# Designing a nanobody against an archaeal proteasome assembly chaperone

A glutamate stands among the greasy side chains of a mostly helical site, offering both a charged tip and a carbon stem to pack against. It belongs to the target, a proteasome assembly chaperone family protein from Candidatus Bathyarchaeota archaeon. Every structure and outcome here comes from computer prediction, with nothing measured in a lab.

Target sequence: MSVKEVFIKKFDKTIYLTLFEIENAVFAFFHEGKVKLGTLALSIPKTIEPNISSVLIGDKFIVTARILAEKLALKFNKIAFASIALDDDEATLLKVSIELLNKI

Starting nanobody: QVQLVESGGGLVQAGGSLRLACIASGRTESLLLTAWFRQAPGKEREFVAAIILLLDRTYYGESVKGRFTISRDNAKNTVYLQMNRLKPEDTAVYFCAAAKSLSYYYSSPSAYSFWGQGTQVTVSS

In silico complex, binder last:
């Protein structure tokens, strides 16, 4: 099991990605402050479009959560979970999340 | 506070090509999703294609897969629809639409908050 944390500073706040990798899965938490659970999606590591991911918990930013889980699953070739506990406009949230993914 | 303007429509023979452009202006930095819809006389609006602007992830209606390509040029705030191997059945008014949020229902007009005036595409036999 490994744990990695990366961050980006944006104006007056710091946005984190905390990643847990186990043998057959990855768990990514996008958060401010302490690690917390937000909208949660999972994905399998496939390149085929629809139905490779699902939202398990939450109702905000659900498409973004699925996209991030999909990108993580492909990056690690494992089942991936993505949790979004951020409060911003969706375009900013997605841009920052992609930048954080590029740091791991 | 976002305006969309379509261009590139016109008359073309079957088998020909056209390239539509959708130029966004105003407060465009928060746009995430741009799509093309079309409406033929007497028919409901039909989903044609969509693109997630930050990711170049694209979606196509079944009737246009393999013939149409949606793309973007963020420097110009422009989304294109390249339409190849046009058929008379492609005759319609083509509308550009945009949204500030992503939706599972990207093929539904209700997912979009901003709409252009439309451009006519006519494909003759």
């Amino acid at each position: 099991m490994s744990v990695k944390e990366v961050f980006i500073k944006k104006f007056d706040k710091t946005i984190y990605l905390t990643l847990f990798e186990i043998e057959n899965a990855v768990f990514a938490f996008f958060h401010e402050g302490k690690v917390k659970l937000g909208t949660l999606a999972l994905s399998i590591p496939k390149t085929i479009e629809p139905n490779i991911s699902s939202v398990l918990i939450g109702d905000k930013f659900i498409v973004t959560a699925r996209i991030l889980a999909e990108k993580l699953a492909l990056k690690f070739n494992k089942i991936a979970f993505a949790s979004i506990a951020l409060d911003d406009d969706e375009a900013t949230l997605l841009k920052v999340s992609i930048e954080l993914l590029n740091k791991i | 506070q976002v305006q969309l303007v379509e261009s590139g429509g016109g008359l073309v023979q079957a088998g020909g090509s056209l390239r539509l452009a959708c130029i966004a202006s105003g407060r465009t930095e928060s746009l995430l999703l741009t799509a093309w819809f079309r409406q033929a006389p007497g028919k409901e609006r039909e989903f044609v294609a969509a693109i997630i602007l930050l990711l170049d992830r694209t979606y196509y209606g079944e009737s246009v897969k393999g013939r149409f390509t949606i793309s973007r040029d963020n420097a110009k705030n422009t989304v294109y629809l390249q339409m190849n191997r046009l058929k008379p059945e492609d005759t319609a008014v083509y509308f550009c639409a945009a949204a500030k949020s992503l939706s599972y229902y990207y093929s539904s007009p209700s997912a979009y908050s901003f709409w252009g005036q439309g451009t006519q595409v006519t494909v003759s036999s």

Residues are numbered sequentially along each chain, not by an antibody scheme. Each variant is compared with the parent sequence, the best design up to that point.

## L55M and L102Q

The binder's Leu55, in CDR2, rests on target Ile67, Leu94 and Ile98. Its Leu102, in CDR3, lies against Val63 and Glu90, with a backbone hydrogen bond to that glutamate. Would L55M and L102Q strengthen the grip?

No, the predicted grip weakens greatly, and no reliable complex emerges. Polar glutamine may suit Val63 poorly, though methionine could share the blame.

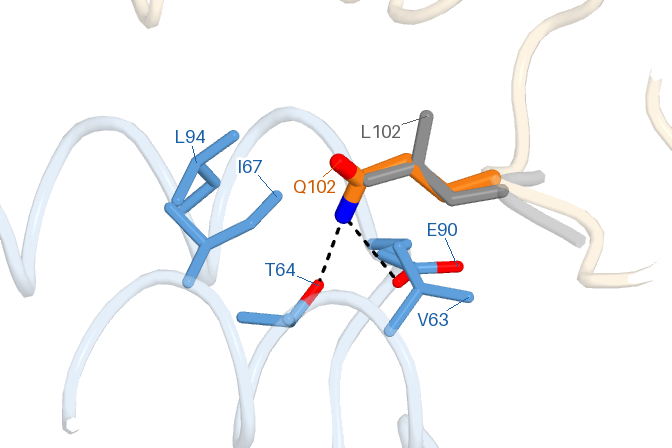
L102Q near target Val63 and Glu90, with the old side chain gray, the new one orange and target residues blue. The close-ups each come from a single predicted structure, whose polar contacts are dashed; the text goes by what most predictions agree on, which may be fewer bonds.

## L32I, L102T and Y104W

In CDR1, binder Leu32 meets target Glu90 and Ala91. Leu102 covers Val63 and Glu90, while Tyr104 leans on Val63 and Arg66, hydrogen-bonding to the arginine. Do L32I, L102T and Y104W leave binding better or worse?

Far worse, by prediction, with the binder's placement uncertain. Reshaping both leucines around Glu90 may spoil the fit.

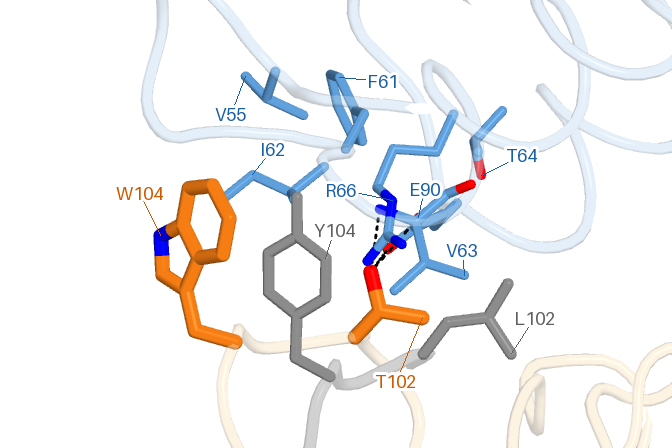
L102T and Y104W beside target Val63, Arg66 and Glu90.

## S30D, I52T and S103D

Binder Ser30, Ile52 and Ser103 only graze target Ala91, Ile67 and Val63, respectively. Do S30D, I52T and S103D make a better or a worse binder?

A worse predicted binder, without a dependable docking. Added negative charge may be unwelcome near target Asp89 and Glu90.

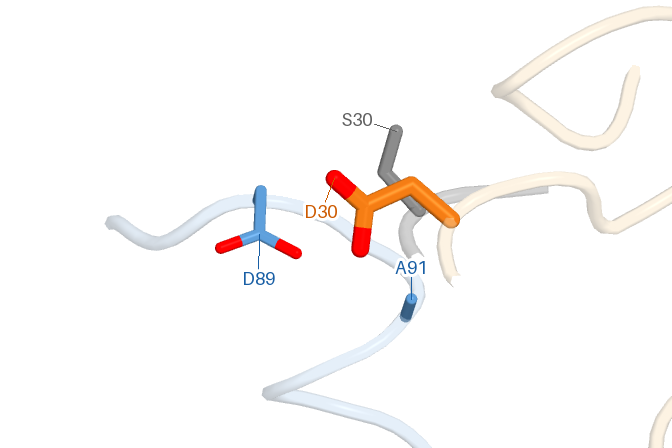
S30D near target Asp89 and Ala91.

## L55M, K100M and L102K

Binder Leu55 sits on target Ile67, Leu94 and Ile98, Lys100 brushes Glu90, and Leu102 spans Val63 and Glu90. What is the binding outcome of L55M, K100M and L102K?

A large predicted reduction, leaving no trustworthy pose. Lysine at 102 might seem a partner for Glu90, but its charge could sit badly against Val63.

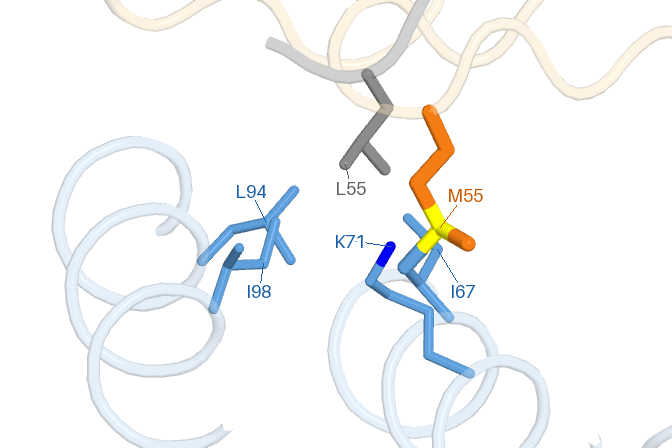
L55M among target Ile67, Leu94 and Ile98.

## S30N, L55V and Y105R

Binder Ser30 skims target Ala91, Leu55 reaches Ile67, Leu94 and Ile98, and Tyr105 has no lasting contact. Say we introduce S30N, L55V and Y105R: gain, loss or no real change?

A predicted gain, and this variant becomes the parent sequence. Asn30 settles against Ala91, Val55 keeps only Ile98, and Arg105 finds no steady partner. A shorter residue at 55 may let the loops seat better, but no replacement can be credited alone.

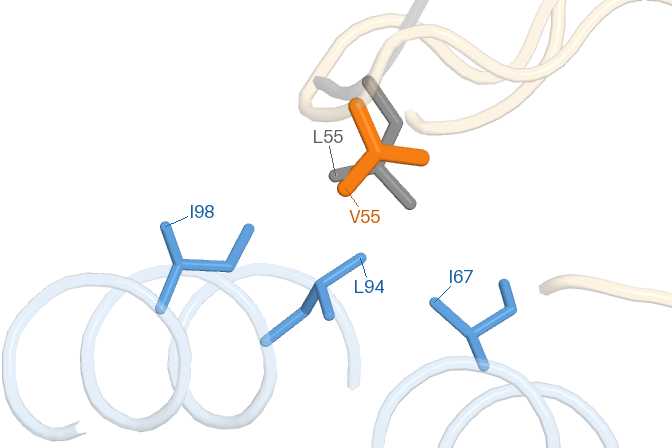
L55V beside target Ile67, Leu94 and Ile98.

## V55A, S101V and L102I

Binder Val55 now touches target Ile98, Ser101 grazes Glu90, and Leu102 holds Val63 and Glu90. Would V55A, S101V and L102I tighten the grip?

No, the modelled grip is much weaker. Ala55 shifts to Ile67, while Val101 and Ile102 keep their predecessors' contacts, including the backbone hydrogen bond. Losing Ile98 may matter, though such modest changes hardly explain so large a drop.

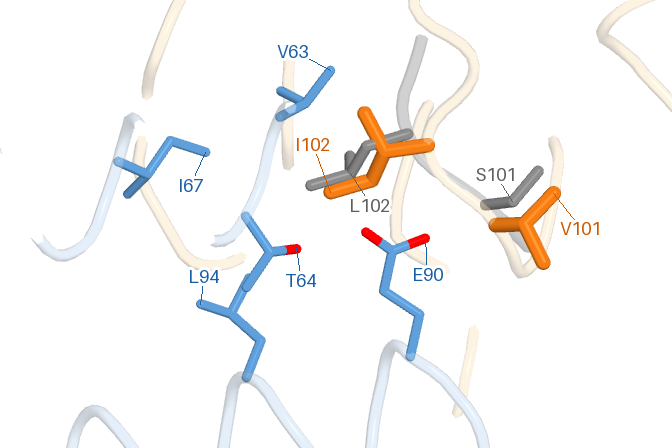
L102I and S101V near target Val63 and Glu90.

## I52Y and S103F

Binder Ile52 and Ser103 lie just within reach of target Ile67 and Val63, respectively. Is binding better or worse with I52Y and S103F?

Much worse in the prediction, which cannot place the binder with confidence. Light contact need not mean spare room, and the aromatic rings may crowd the interface.

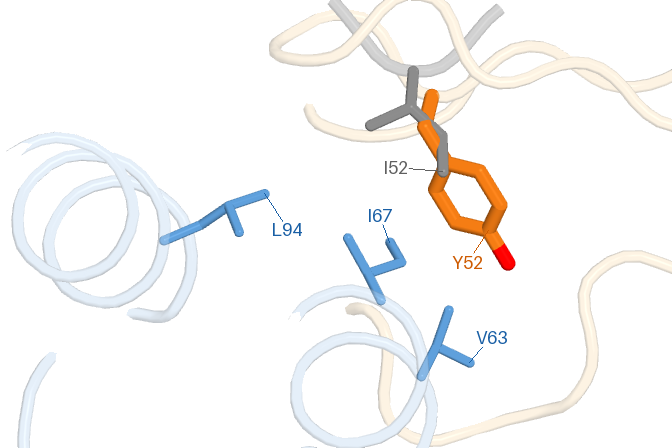
I52Y near target Val63, Ile67 and Leu94.

## E29K and N30I

Binder Glu29 makes a backbone hydrogen bond with target Lys95, and Asn30 rests on Ala91. Do E29K and N30I yield a better or a worse binder?

Neither; it is predicted to stay comparable, and the parent sequence stands. The hydrogen bond disappears and both new residues merely brush Ala91, suggesting that this edge contributes little.

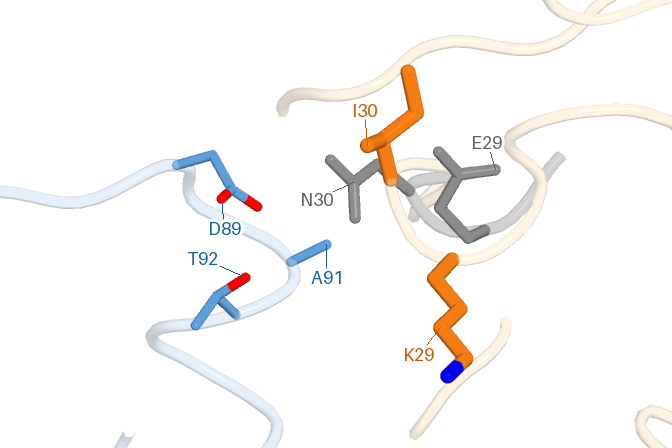
N30I and E29K near target Asp89, Ala91 and Thr92.

## I52T, S103A and Y104S

Binder Ile52 skims target Ile67, Ser103 skims Val63, and Tyr104 lies against Val63 and Arg66. What comes of I52T, S103A and Y104S?

A reduction in predicted binding. Thr52 drifts out of steady contact, Ala103 still grazes Val63, and Ser104 scarcely reaches Ile62 and Val63. The small polar replacements probably cover too little nonpolar surface.

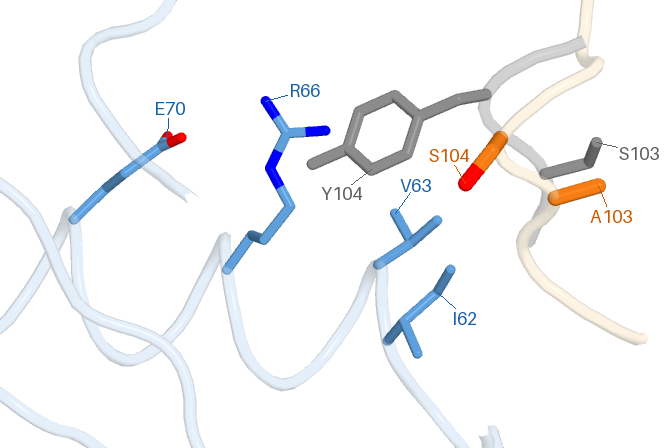
Y104S and S103A near target Ile62, Val63 and Arg66.

## N30Y, L102I and Y104W

Binder Asn30 meets target Ala91, Leu102 meets Val63 and Glu90, and Tyr104 meets Val63 and Arg66. Suppose we make N30Y, L102I and Y104W: gain, loss or little change?

A predicted loss. Tyr30 moves onto Asp89, Ile102 preserves leucine's contacts, and Trp104 only brushes Ile62 and Val63. Isoleucine appears in a losing variant again, hinting that branching near the backbone fits less well at 102.

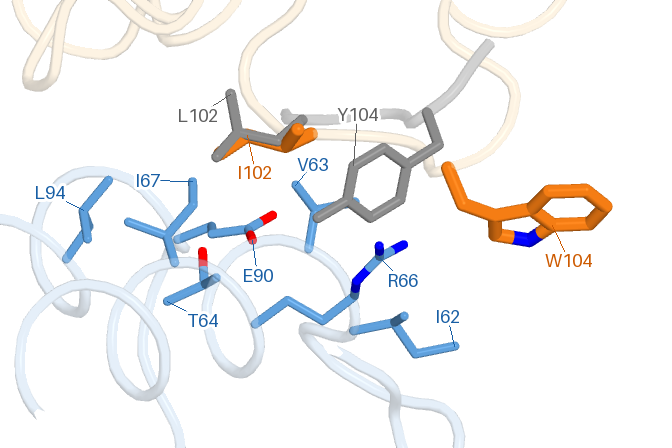
L102I and Y104W near target Ile62, Val63, Arg66 and Glu90.

## L32V, R57F and S101D

Binder Leu32 presses on target Glu90 and Ala91, Arg57 forms a salt bridge with Glu70, and Ser101 grazes Glu90. Would L32V, R57F and S101D strengthen the hold?

No, the computed hold weakens sharply and the pose becomes unreliable. Phenylalanine cannot form the salt bridge, valine has less reach, and aspartate may repel Glu90, so any could be responsible.

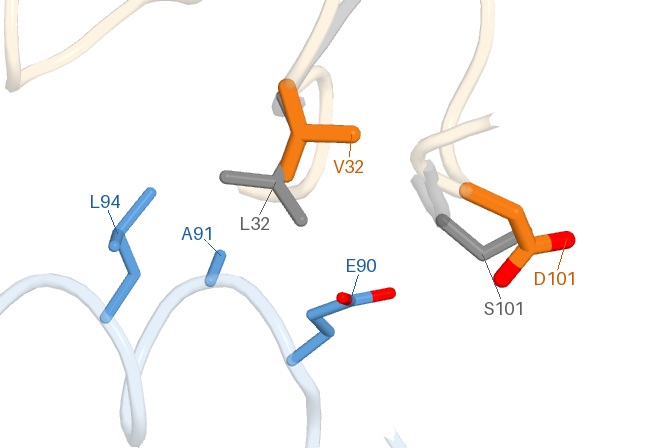
L32V and S101D near target Glu90, Ala91 and Leu94.

## L54M and R57T

Binder Leu54 lies on target Leu94 and Lys95, and Arg57 pairs with Glu70. Do L54M and R57T leave binding better or worse?

Worse, as modelled. Met54 adds Ala91 to its contacts and binder Val55 gains Lys71, but Thr57 has no stable partner. The lost salt bridge probably outweighs the extra packing.

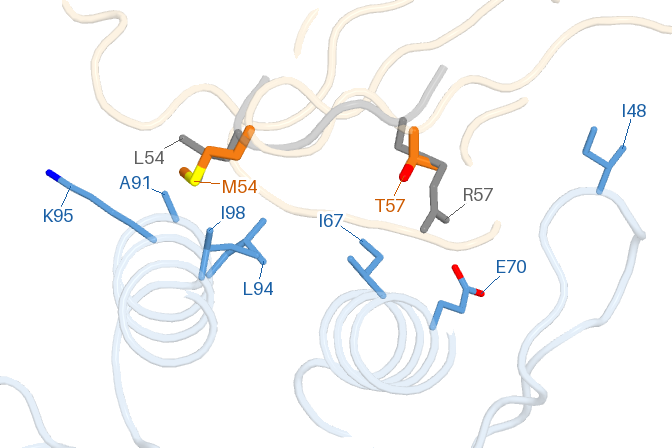
L54M and R57T near target Glu70, Ala91, Leu94 and Lys95.

## E29S, L32E and Y104G

Binder Glu29 hydrogen-bonds through the backbone to target Lys95, Leu32 covers Glu90 and Ala91, and Tyr104 covers Val63 and Arg66. Is the binder better or worse for E29S, L32E and Y104G?

A far worse binder is predicted, with no well-defined complex. Glu32 would bring like charge against Glu90, and glycine leaves no side chain to cover Val63; both are plausible causes.

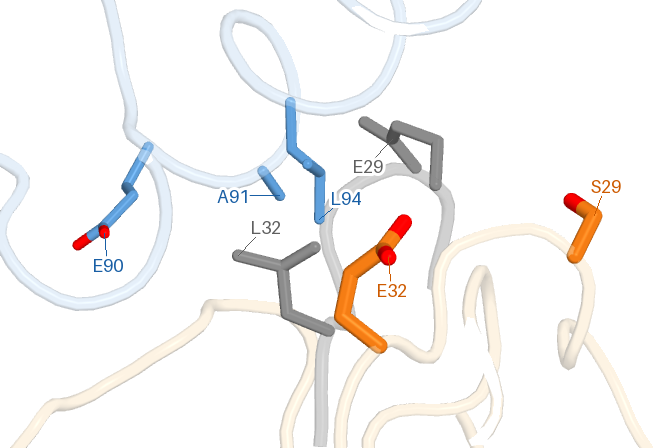
L32E and E29S near target Glu90, Ala91 and Leu94.

## L54I and Y104W

Binder Leu54 contacts target Leu94 and Lys95, while Tyr104 contacts Val63 and Arg66. What is the effect of L54I and Y104W?

No meaningful predicted shift, so neither is kept. Ile54 adds Ala91, binder Val55 picks up Leu94, and Trp104 lightly touches Ile62 and Val63. Fuller packing in CDR2 may offset looser packing in CDR3.

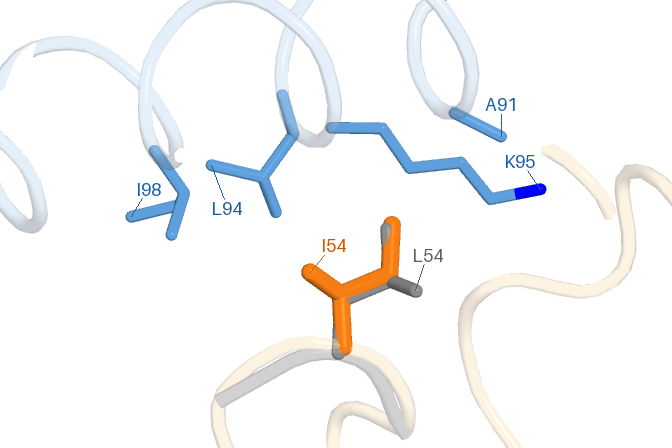
L54I beside target Ala91, Leu94 and Lys95.

## N30L and L54D

Binder Asn30 sits against target Ala91, and Leu54 against Leu94 and Lys95. Say we build in N30L and L54D: gain, loss or no real change?

No real change is predicted, and the parent sequence stays. Leu30 skims Asp89 and Ala91. Asp54 gives up Leu94 but forms a salt bridge with Lys95, while binder Leu32 takes up contact with Leu94. The charge pair may repay the lost hydrophobic contact.

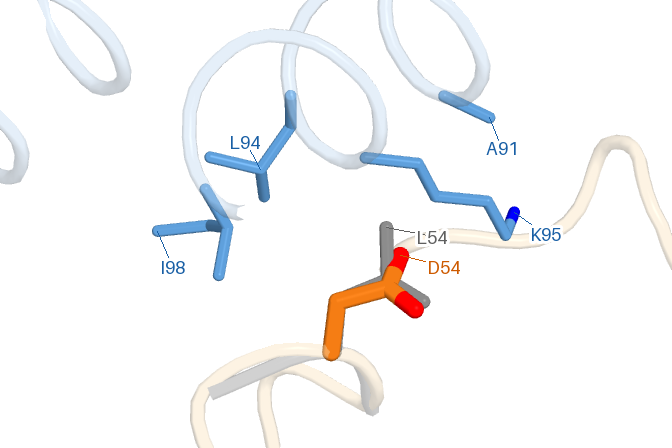
L54D beside target Leu94 and Lys95.

## L54V and Y104P

Binder Leu54 rests on target Leu94 and Lys95, and Tyr104 on Val63 and Arg66. Would L54V and Y104P strengthen the grip?

Yes, predicted binding strengthens, and both replacements are kept. Val54 retains the same partners, while Pro104 trades Arg66 for Ile62 and stays on Val63. Proline's compact ring may fit this nonpolar pair and stiffen CDR3, although its effect cannot be separated from valine's.

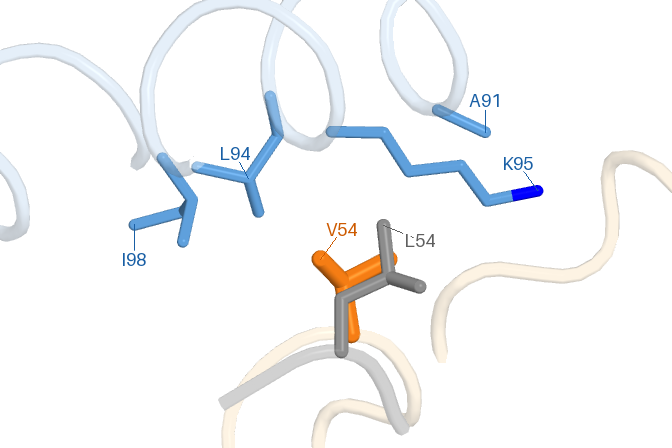
L54V beside target Leu94 and Lys95.

## What this target wants

The best design carries S30N, L54V, L55V, Y104P and Y105R. Its predicted binding is far better than the starting nanobody's, though the modelled interface is only moderately confident.

Final sequence: QVQLVESGGGLVQAGGSLRLACIASGRTENLLLTAWFRQAPGKEREFVAAIILVVDRTYYGESVKGRFTISRDNAKNTVYLQMNRLKPEDTAVYFCAAAKSLSPRYSSPSAYSFWGQGTQVTVSS

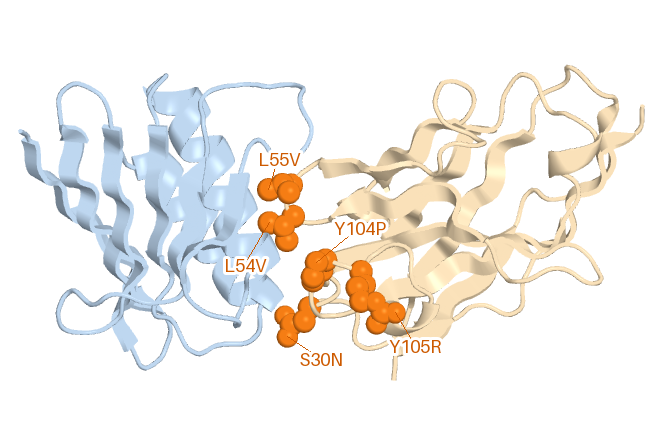
The final complex, with the target pale blue, the binder pale orange and side chains that differ from the start as orange spheres.

The predictions favor keeping binder Leu32 against target Glu90 and Ala91, Leu102 against Val63 and Glu90 with its backbone hydrogen bond, and Arg57 paired with Glu70. Every variant altering one of these fares worse, though always with other replacements present.

Around them, the predictions favor compact nonpolar side chains: Val54 on target Leu94 and Lys95, Val55 on Ile98, and Pro104 on Ile62 and Val63. Binder positions 29, 30 and 54 seem more forgiving, and 54 can even take an aspartate that pairs with Lys95.

The modelled losses argue against acidic residues near target Glu90, polar residues at binder position 102, aromatic rings at 52 and 103 together, and cutting 104 down to serine or glycine.